# Designing a minibinder against TnsD

The target is Transposon Tn7 transposition protein TnsD C-terminal domain-containing protein, from Clostridia, possibly a single domain of it.

Target sequence: MTNRFPSIYDDETVYSWFCRYLVNSGIWREHEIAKELFVNSTNVISKLFIGNINKDTENNIEKVISIENLLKHHTMFYVYTGYCSNDYANEFLYNLKTDCYKTELNIRRPRSENRQLKYCPMCIIEDRKKYGEAYWHNIHQIRMLPICPIHKCKLHNSEIRYIGYGRVREKLSPLEMMNLNFDVEYNTNEMLDKIVEYAIDRYYKQDIKDIGIDYLSIRKENWGLRSNIISFYKRYWY

Starting binder sequence: MMSDEEFDELYEKVMKKLFKVIEKANKKKWKKLEELIELFIEAQALEIRRDDENVKEKLEEILKAVDELDKS

This is the structural model for those sequences.
């Protein structure tokens, strides 16, 4: 058995990275996956974060990328902490490292049968040229975004669902194993382009220091004025 | 306190209606739609705290505002 993770690609999700590792290692049965990666034989690969990785997995990941940088840049961490204080975000990060599955139970998880992993057909073409294979991109998984922020074309839903708890256990599904749709429909709505740009800025350009304000609490008290607060916040941090 | 399924359904309903209005909107509606989008983007952040009372009220406010924009 190799204990070496491959290089992680730009914006690649942890799910995608683990799938690539396991497929390349010939590990595809549920109990083998759990034994290889996680502390508990019933654990499954998280589509939101990293799961409860065992010590060997943690050590092997650290040879490629720190656990902190993996969580920050290759999971939904910034999407879920975008409006939280720095202290709250740090506590959430600690909780993910300590017991990821328990931490996931304390947030709302995707429950809709129609919530699926998404991909951009143009990103697949670029990924194959640059890396020799396509992969799941973290930025495509933001729930409300219907177009790829890079190529400005419609995202496609895959057959891979966000079904929690493992009640319906899906096969290990790196993007290249999907039945891919290569239809390209470019967005022509200028406002949608601006909305996508705003959402990306809001979620991913938030590595500024907390100044002791819980922005969600402020917004609850001032819902009628929240657009002004968001505009001030954006200017203040840039 | 709404269940995860009830939240998911309301969120999806608001999202679909909002984007349908965006598809039809002229530039006169852009400022209001921008405000509603900002509020809607925050809705996922409220999930981390499970503060259902405020999220439901705000999603219903967005839904009402979207319906009003659709009529104009």
């Amino acid at each position: 058995m190799t204990n070496r993770f491959p290089s992680i690609y730009d914006d690649e999700t942890v799910y995608s990275w683990f799938c690539r590792y396991l497929v390349n290692s010939g590990i595809w049965r549920e109990h083998e996956i759990a034994k290889e990666l996680f502390v508990n034989s019933t654990n499954v690969i998280s589509k939101l974060f990293i799961g409860n990785i065992n010590k060997d997995t943690e050590n092997n990941i650290e040879k490629v990328i720190s656990i902190e940088n993996l969580l920050k840049h290759h999971t939904m961490f910034y999407v879920y902490t975008g409006y939280c204080s720095n202290d709250y975000a740090n506590e959430f990060l600690y909780n993910l490292k300590t017991d990821c599955y328990k931490t996931e139970l304390n947030i709302r998880r995707p429950r809709s049968e129609n919530r699926q992993l998404k991909y951009c057909p143009m990103c697949i073409i670029e990924d194959r040229k640059k890396y020799g294979e396509a992969y799941w991109h973290n930025i495509h998984q933001i729930r409300m975004l219907p177009i790829c922020p890079i190529h400005k074309c419609k995202l496609h839903n895959s057959e891979i669902r966000y079904i929690g708890y493992g009640r319906v256990r899906e096969k290990l599904s790196p993007l290249e194993m999907m039945n891919l749709n290569f239809d390209v429909e470019y967005n022509t709505n200028e406002m949608l382009d601006k909305i996508v740009e705003y959402a990306i800025d809001r979620y991913y350009k938030q590595d500024i220091k907390d100044i002791g304000i819980d922005y969600l609490s402020i917004r609850k008290e001032n819902w009628g004025l929240r657009s002004n607060i968001i505009s001030f916040y954006k200017r203040y941090w840039y | 306190m709404m269940s995860d399924e009830e939240f998911d359904e309301l969120y999806e309903k608001v999202m679909k209606k909002l984007f349908k209005v965006i598809e039809k909107a002229n530039k006169k509606k852009w400022k209001k739609l921008e405000e509603l989008i900002e509020l809607f983007i925050e809705a996922q952040a409220l999930e981390i705290r499970r503060d259902d009372e405020n999220v439901k009220e705000k999603l219903e406010e967005i839904l009402k505002a979207v319906d009003e924009l659709d009529k104009s």

All structures and binding outcomes here are computational predictions, and none has been measured.

## The first two helices

Problem 1. The starting binder is the first template, the design against which changes are judged. What does D8Y+E34F+E38L+R49M do to it?

Solution. It is predicted to destabilize the complex greatly. No reliable binding arrangement emerges. Binder Asp8 had formed salt bridges with target Arg115 and Arg143, and binder Arg49 with target Asp214. Losing these charges may matter, but the trial cannot single out one change.

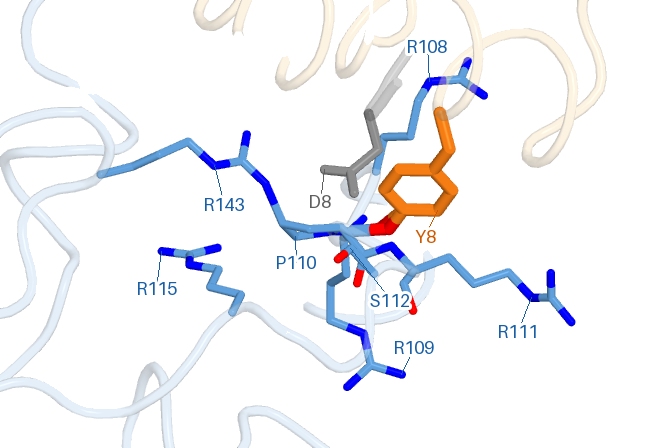
D8Y near target Arg111, Ser112, Arg115 and Arg143, with the old side chain gray, the new one orange and target residues blue. These views use one predicted model apiece and draw its polar contacts as dashes; the discussion ignores those that don't recur across predictions.

Problem 2. How does Q44M, in helix 2, affect binding?

Solution. It is predicted to weaken binding sharply. Binder Gln44 rested against target Val79, whereas methionine only grazes target Met144, and binder Ile41 loses target Ala199 and Tyr203. Methionine apparently fits poorly and disturbs neighbouring packing.

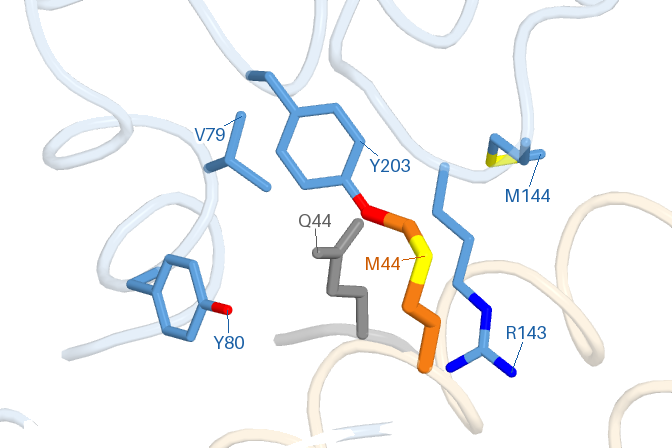
Q44M with target Val79, Met144 and Tyr203.

Problem 3. What follows from E38L+E42M, also in helix 2?

Solution. The pair is predicted to destabilize the complex. Binder Glu42 had lain against target Tyr83 and paired with target Arg219. The binder now moves, Leu38 trades target Tyr198 and Ile230 for Ile229 and Tyr233, and Met42 hardly makes contact. The new hydrophobic packing seems not to repay what is lost.

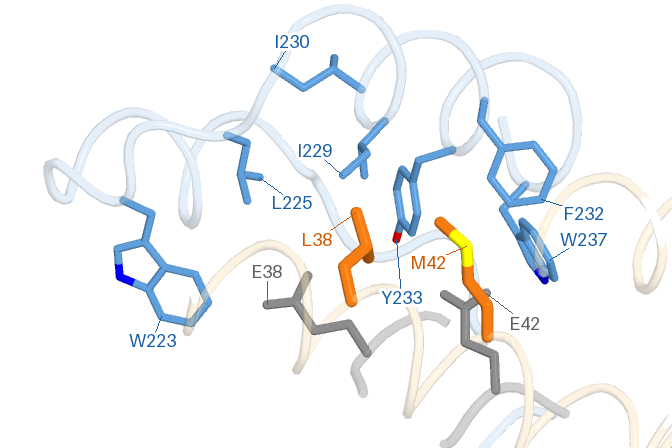
E38L+E42M with target Ile229, Ile230 and Tyr233.

Problem 4. Does removing one carbon with I37V matter?

Solution. Yes, it is predicted to strengthen binding, and it enters the template. Binder Val37 keeps target Ile195 but gives up Met144, while binder Glu47 gains a salt bridge to target Arg108. The smaller side chain may let helix 2 settle differently.

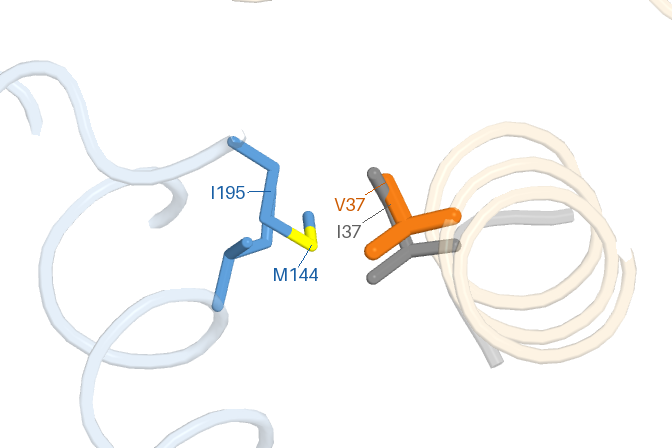
I37V with target Met144 and Ile195.

Problem 5. What is the effect of F40D+E42Y?

Solution. It is predicted to weaken binding greatly. The model cannot place the binder with confidence. Binder Phe40 had covered target Met144, a nonpolar partner ill suited to aspartate, and tyrosine cannot reproduce binder Glu42's salt bridge to target Arg219. Either change could be responsible.

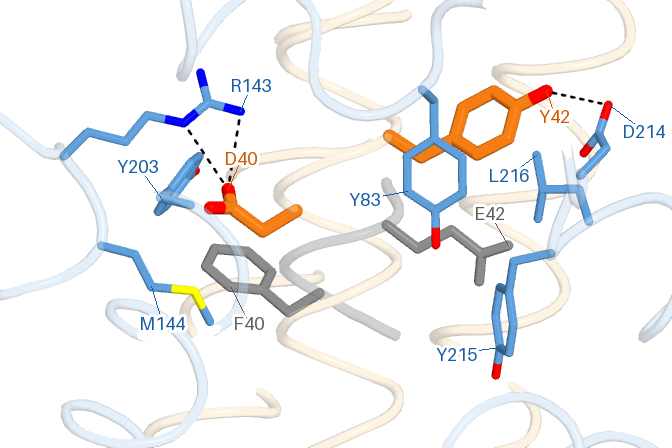
F40D+E42Y with target Tyr83, Met144 and Tyr215.

Problem 6. How does E42Q+A45S fare?

Solution. It is predicted to stabilize the complex, and both changes are kept. As the binder repositions, Gln42 loses the salt bridge to target Arg219 but lies against target Tyr83 and Tyr215. Binder Ala45 had simply touched target Tyr83, while serine hydrogen bonds to its backbone. That bond may help, though neither change is tested alone.

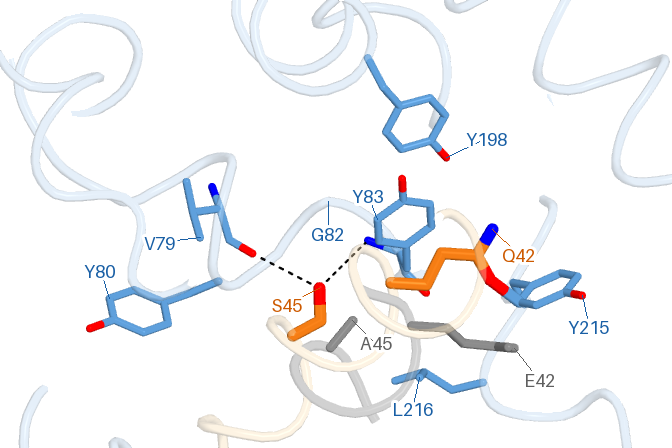
E42Q+A45S with target Tyr83 and Tyr215.

## Around the target's Met144 and Ile195

Problem 7. What happens with L18F, in helix 1?

Solution. This change is predicted to strengthen binding and joins the template. Binder Leu18 had no consistent partner, and phenylalanine only brushes target Ile195. The benefit may be indirect: the binder shifts, its Arg49 pairing with target Asp214 and its Arg50 hydrogen bonding to target Asn106.

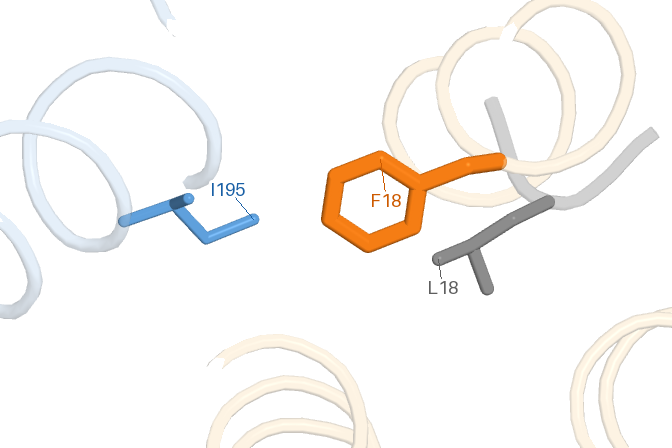
L18F with target Ile195.

Problem 8. What does F19Y+W30Y+E34K+R49S do?

Solution. Together the changes are predicted to stabilize the complex, and all are carried forward. Binder Phe19 had touched target Pro146, whereas tyrosine meets target Met144 and hydrogen bonds to the backbone of target Arg143. Binder Tyr30 retains target Met191, Lys194 and Ile195 but not Tyr198, which binder position 34 still contacts as lysine. Binder Ser49 gives up the salt bridge to target Asp214. The new hydrogen bond is a plausible contributor, but credit belongs to the set.

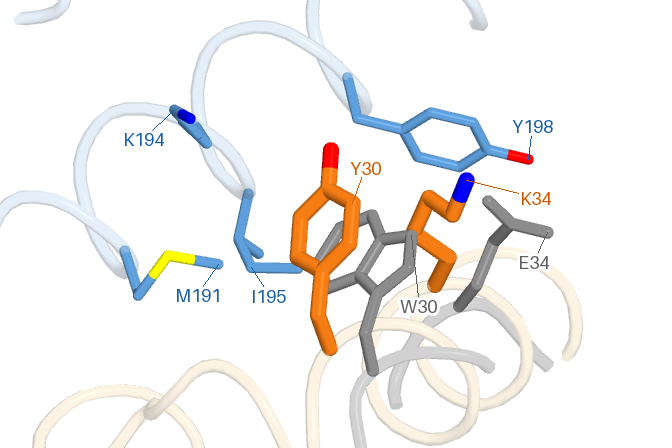
W30Y+E34K with target Met191, Lys194, Ile195 and Tyr198.

Problem 9. How does the complex respond to Y11L+E23D?

Solution. Binding is predicted to weaken markedly. Binder Tyr11 lay against target Pro110 and Arg143, hydrogen bonding to the latter, while leucine keeps only the packing with Arg143. Binder Asp23 lacks the backbone hydrogen bond that Glu23 made to target Asn189, and the binder moves. Both changes remove plausible anchors, so their shares are unknown.

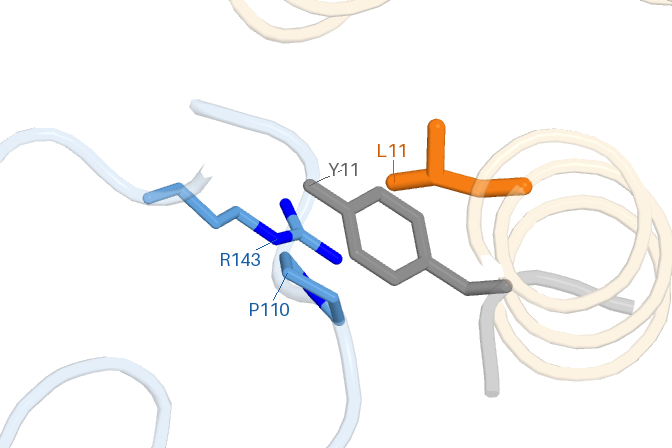
Y11L with target Pro110 and Arg143.

Problem 10. What comes of I41D, in helix 2?

Solution. It is predicted to destabilize the complex. Binder Ile41 sat among target Gly82, Tyr83, Arg202 and Tyr203. Aspartate loses Gly82 but adds a salt bridge to Arg202 and a hydrogen bond to Tyr203. Stripping water from a charged group probably costs more here than those bonds return.

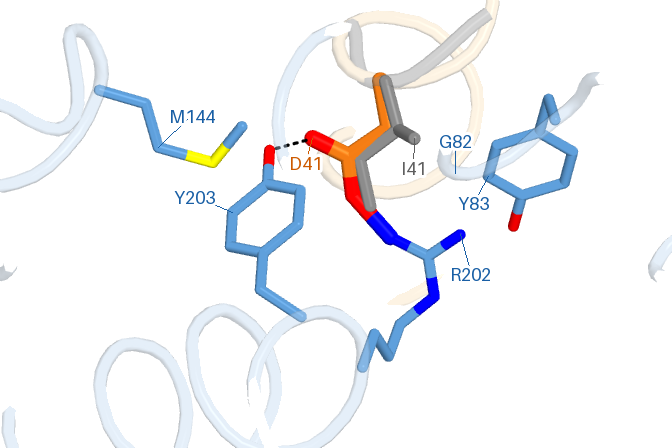
I41D with target Gly82, Tyr83, Arg202 and Tyr203.

## The target's loop from Asn106 to Asn114, and other sites

Problem 11. Does E12M, in helix 1, alter binding?

Solution. It is predicted to leave binding about the same, so the template stands. Binder Glu12 only skimmed target Ser112 and Asn114. Methionine reaches target Glu113, but this apparently peripheral contact adds little.

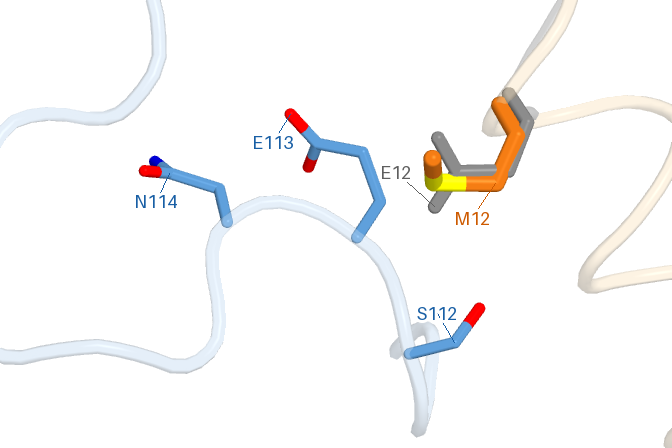
E12M with target Ser112, Glu113 and Asn114.

Problem 12. And what about E12M+F40L?

Solution. This pair is predicted to destabilize the complex severely. Since E12M alone was neutral, F40L is the likely cause. Leucine still touches target Met144, but the binder shifts, its Tyr19 losing the hydrogen bond to target Arg143 and its Ile22 leaving target Pro146. The larger ring may hold the surrounding interface in place.

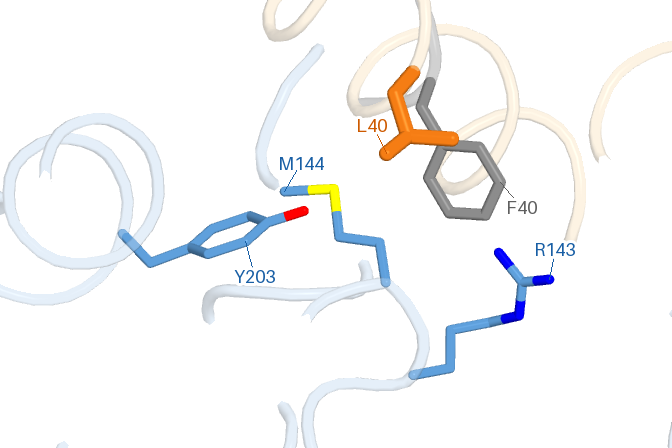
F40L with target Arg143, Met144 and Tyr203.

Problem 13. What does D4I do at the start of helix 1?

Solution. Predicted binding is essentially unchanged, and the change is not kept. Binder Asp4's salt bridge to target Arg108 gives way to isoleucine resting on target Arg111. The contacts may be of similar worth, or both minor.

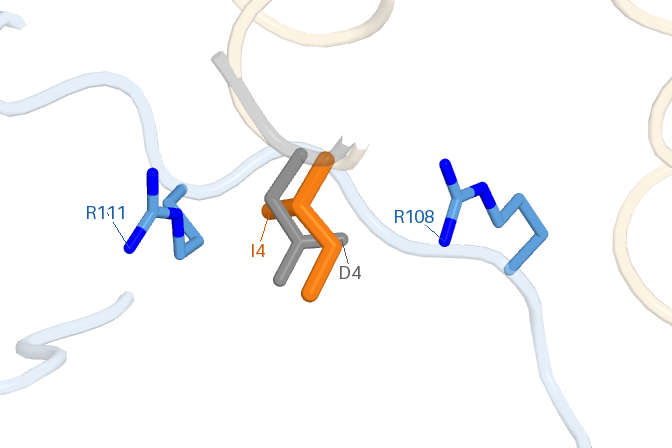
D4I with target Arg108 and Arg111.

Problem 14. How does N26F+R50D, in the binder's loops, turn out?

Solution. It is predicted to weaken binding drastically. No dependable model of the complex results. Binder Asn26 had only grazed target Met191, while binder Arg50 lay along target Asn106 and Arg108 despite sharing the latter's charge. Aspartate looks complementary but may be too short to keep that packing, or phenylalanine may disrupt its own loop. The trial cannot distinguish these.

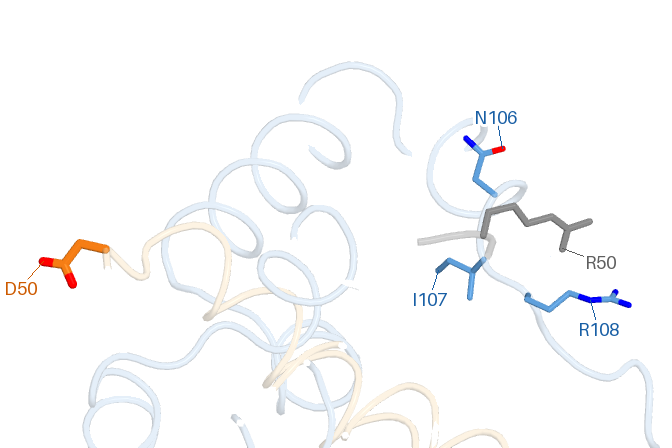
R50D, laid onto the template's pose, with target Asn106, Ile107 and Arg108.

Problem 15. What does the charge reversal E12R do?

Solution. It is predicted to leave the complex about as stable, and is not adopted. Like the glutamate, binder Arg12 makes only glancing contact with target Ser112, although the binder shifts and its Arg50 leaves target Arg108. Charge at position 12 seems unimportant.

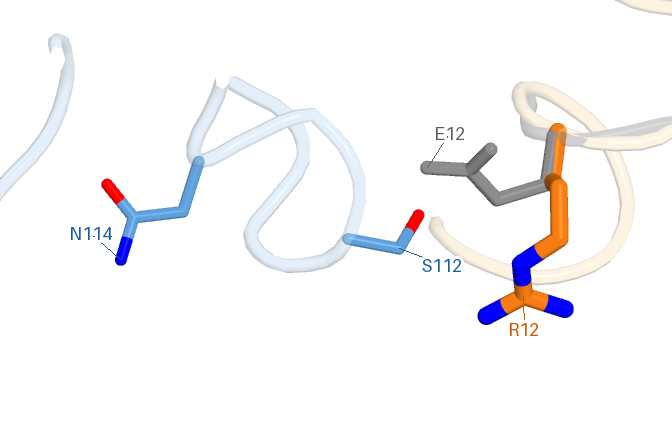
E12R with target Ser112 and Asn114.

Problem 16. What is the result of N54W, in helix 3?

Solution. No appreciable difference in binding is predicted, so the template stays. Binder Asn54 lightly touched target Arg219, Trp223 and Arg226, whereas tryptophan lies against target Leu216, Arg219 and Trp223. The contacts do not explain why this brings no gain.

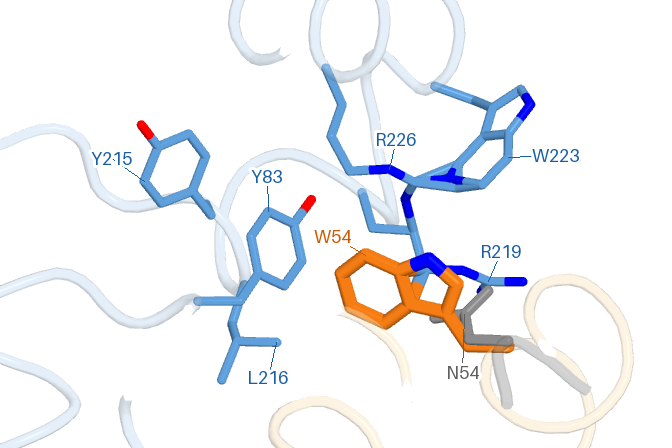
N54W with target Leu216, Arg219, Trp223 and Arg226.

Problem 17. How does E12Q compare with the template?

Solution. Predicted binding is again similar, and the change is left out. Binder Gln12 still just brushes target Ser112, while binder Asp8 exchanges its salt bridge to target Arg111 for a hydrogen bond to the Ser112 backbone. This edge appears to accept several arrangements.

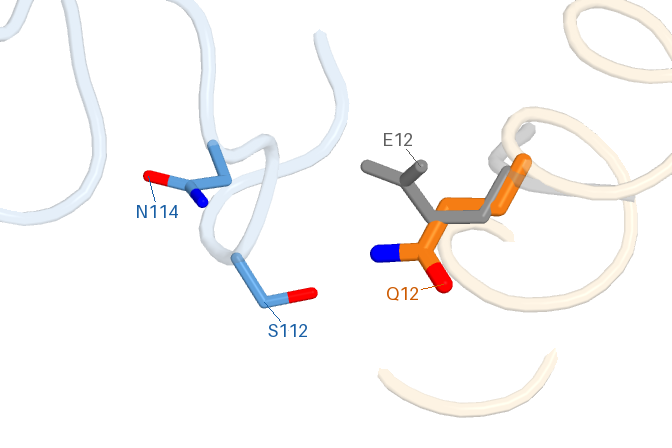
E12Q with target Ser112 and Asn114.

## What this target wants from a binder

The best design is the template from trial 8, carrying L18F+F19Y+W30Y+E34K+I37V+E42Q+A45S+R49S. It is predicted to bind far more strongly than the start, with a confidently modelled interface.

Final binder sequence: MMSDEEFDELYEKVMKKFYKVIEKANKKKYKKLKELVELFIQAQSLEISRDDENVKEKLEEILKAVDELDKS

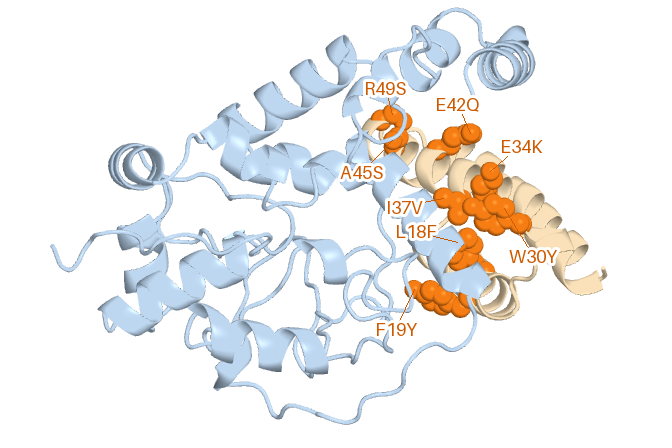
The whole final complex, with the target pale blue, the binder pale orange and side chains that differ from the start as orange spheres.

The predictions favor a closely fitted nonpolar centre. Binder Phe18, Tyr19, Val37 and Phe40 surround target Met144, with an aromatic ring preferred at 40 and valine over isoleucine at 37. Binder Ile41 sits against target Tyr83 and Tyr203. Tyr30 and Ile48, neither tested alone, cover the target's Met191 and Phe92 patches respectively.

Around that centre, the favored design uses neutral hydrogen bonding side chains: binder Tyr11 and Tyr19 to target Arg143, Gln44 to target Tyr203, Gln42 to target Tyr83, and Ser45 to the backbone of target Tyr80, Gly82 and Tyr83. Acidic binder residues, including Glu38, Glu47 and Asp52, pair with the target's arginines. Binder positions 4, 12 and 54 tolerate the changes tried, without predicted gain.

The predictions argue against aspartate at binder position 41, methionine at 44 and leucine at 40. They also suggest caution in replacing Asp8, Tyr11, Glu23, Asn26, Glu38 or Arg50, although these were changed only in combinations. An added salt bridge or a larger contact surface does not by itself improve predicted binding.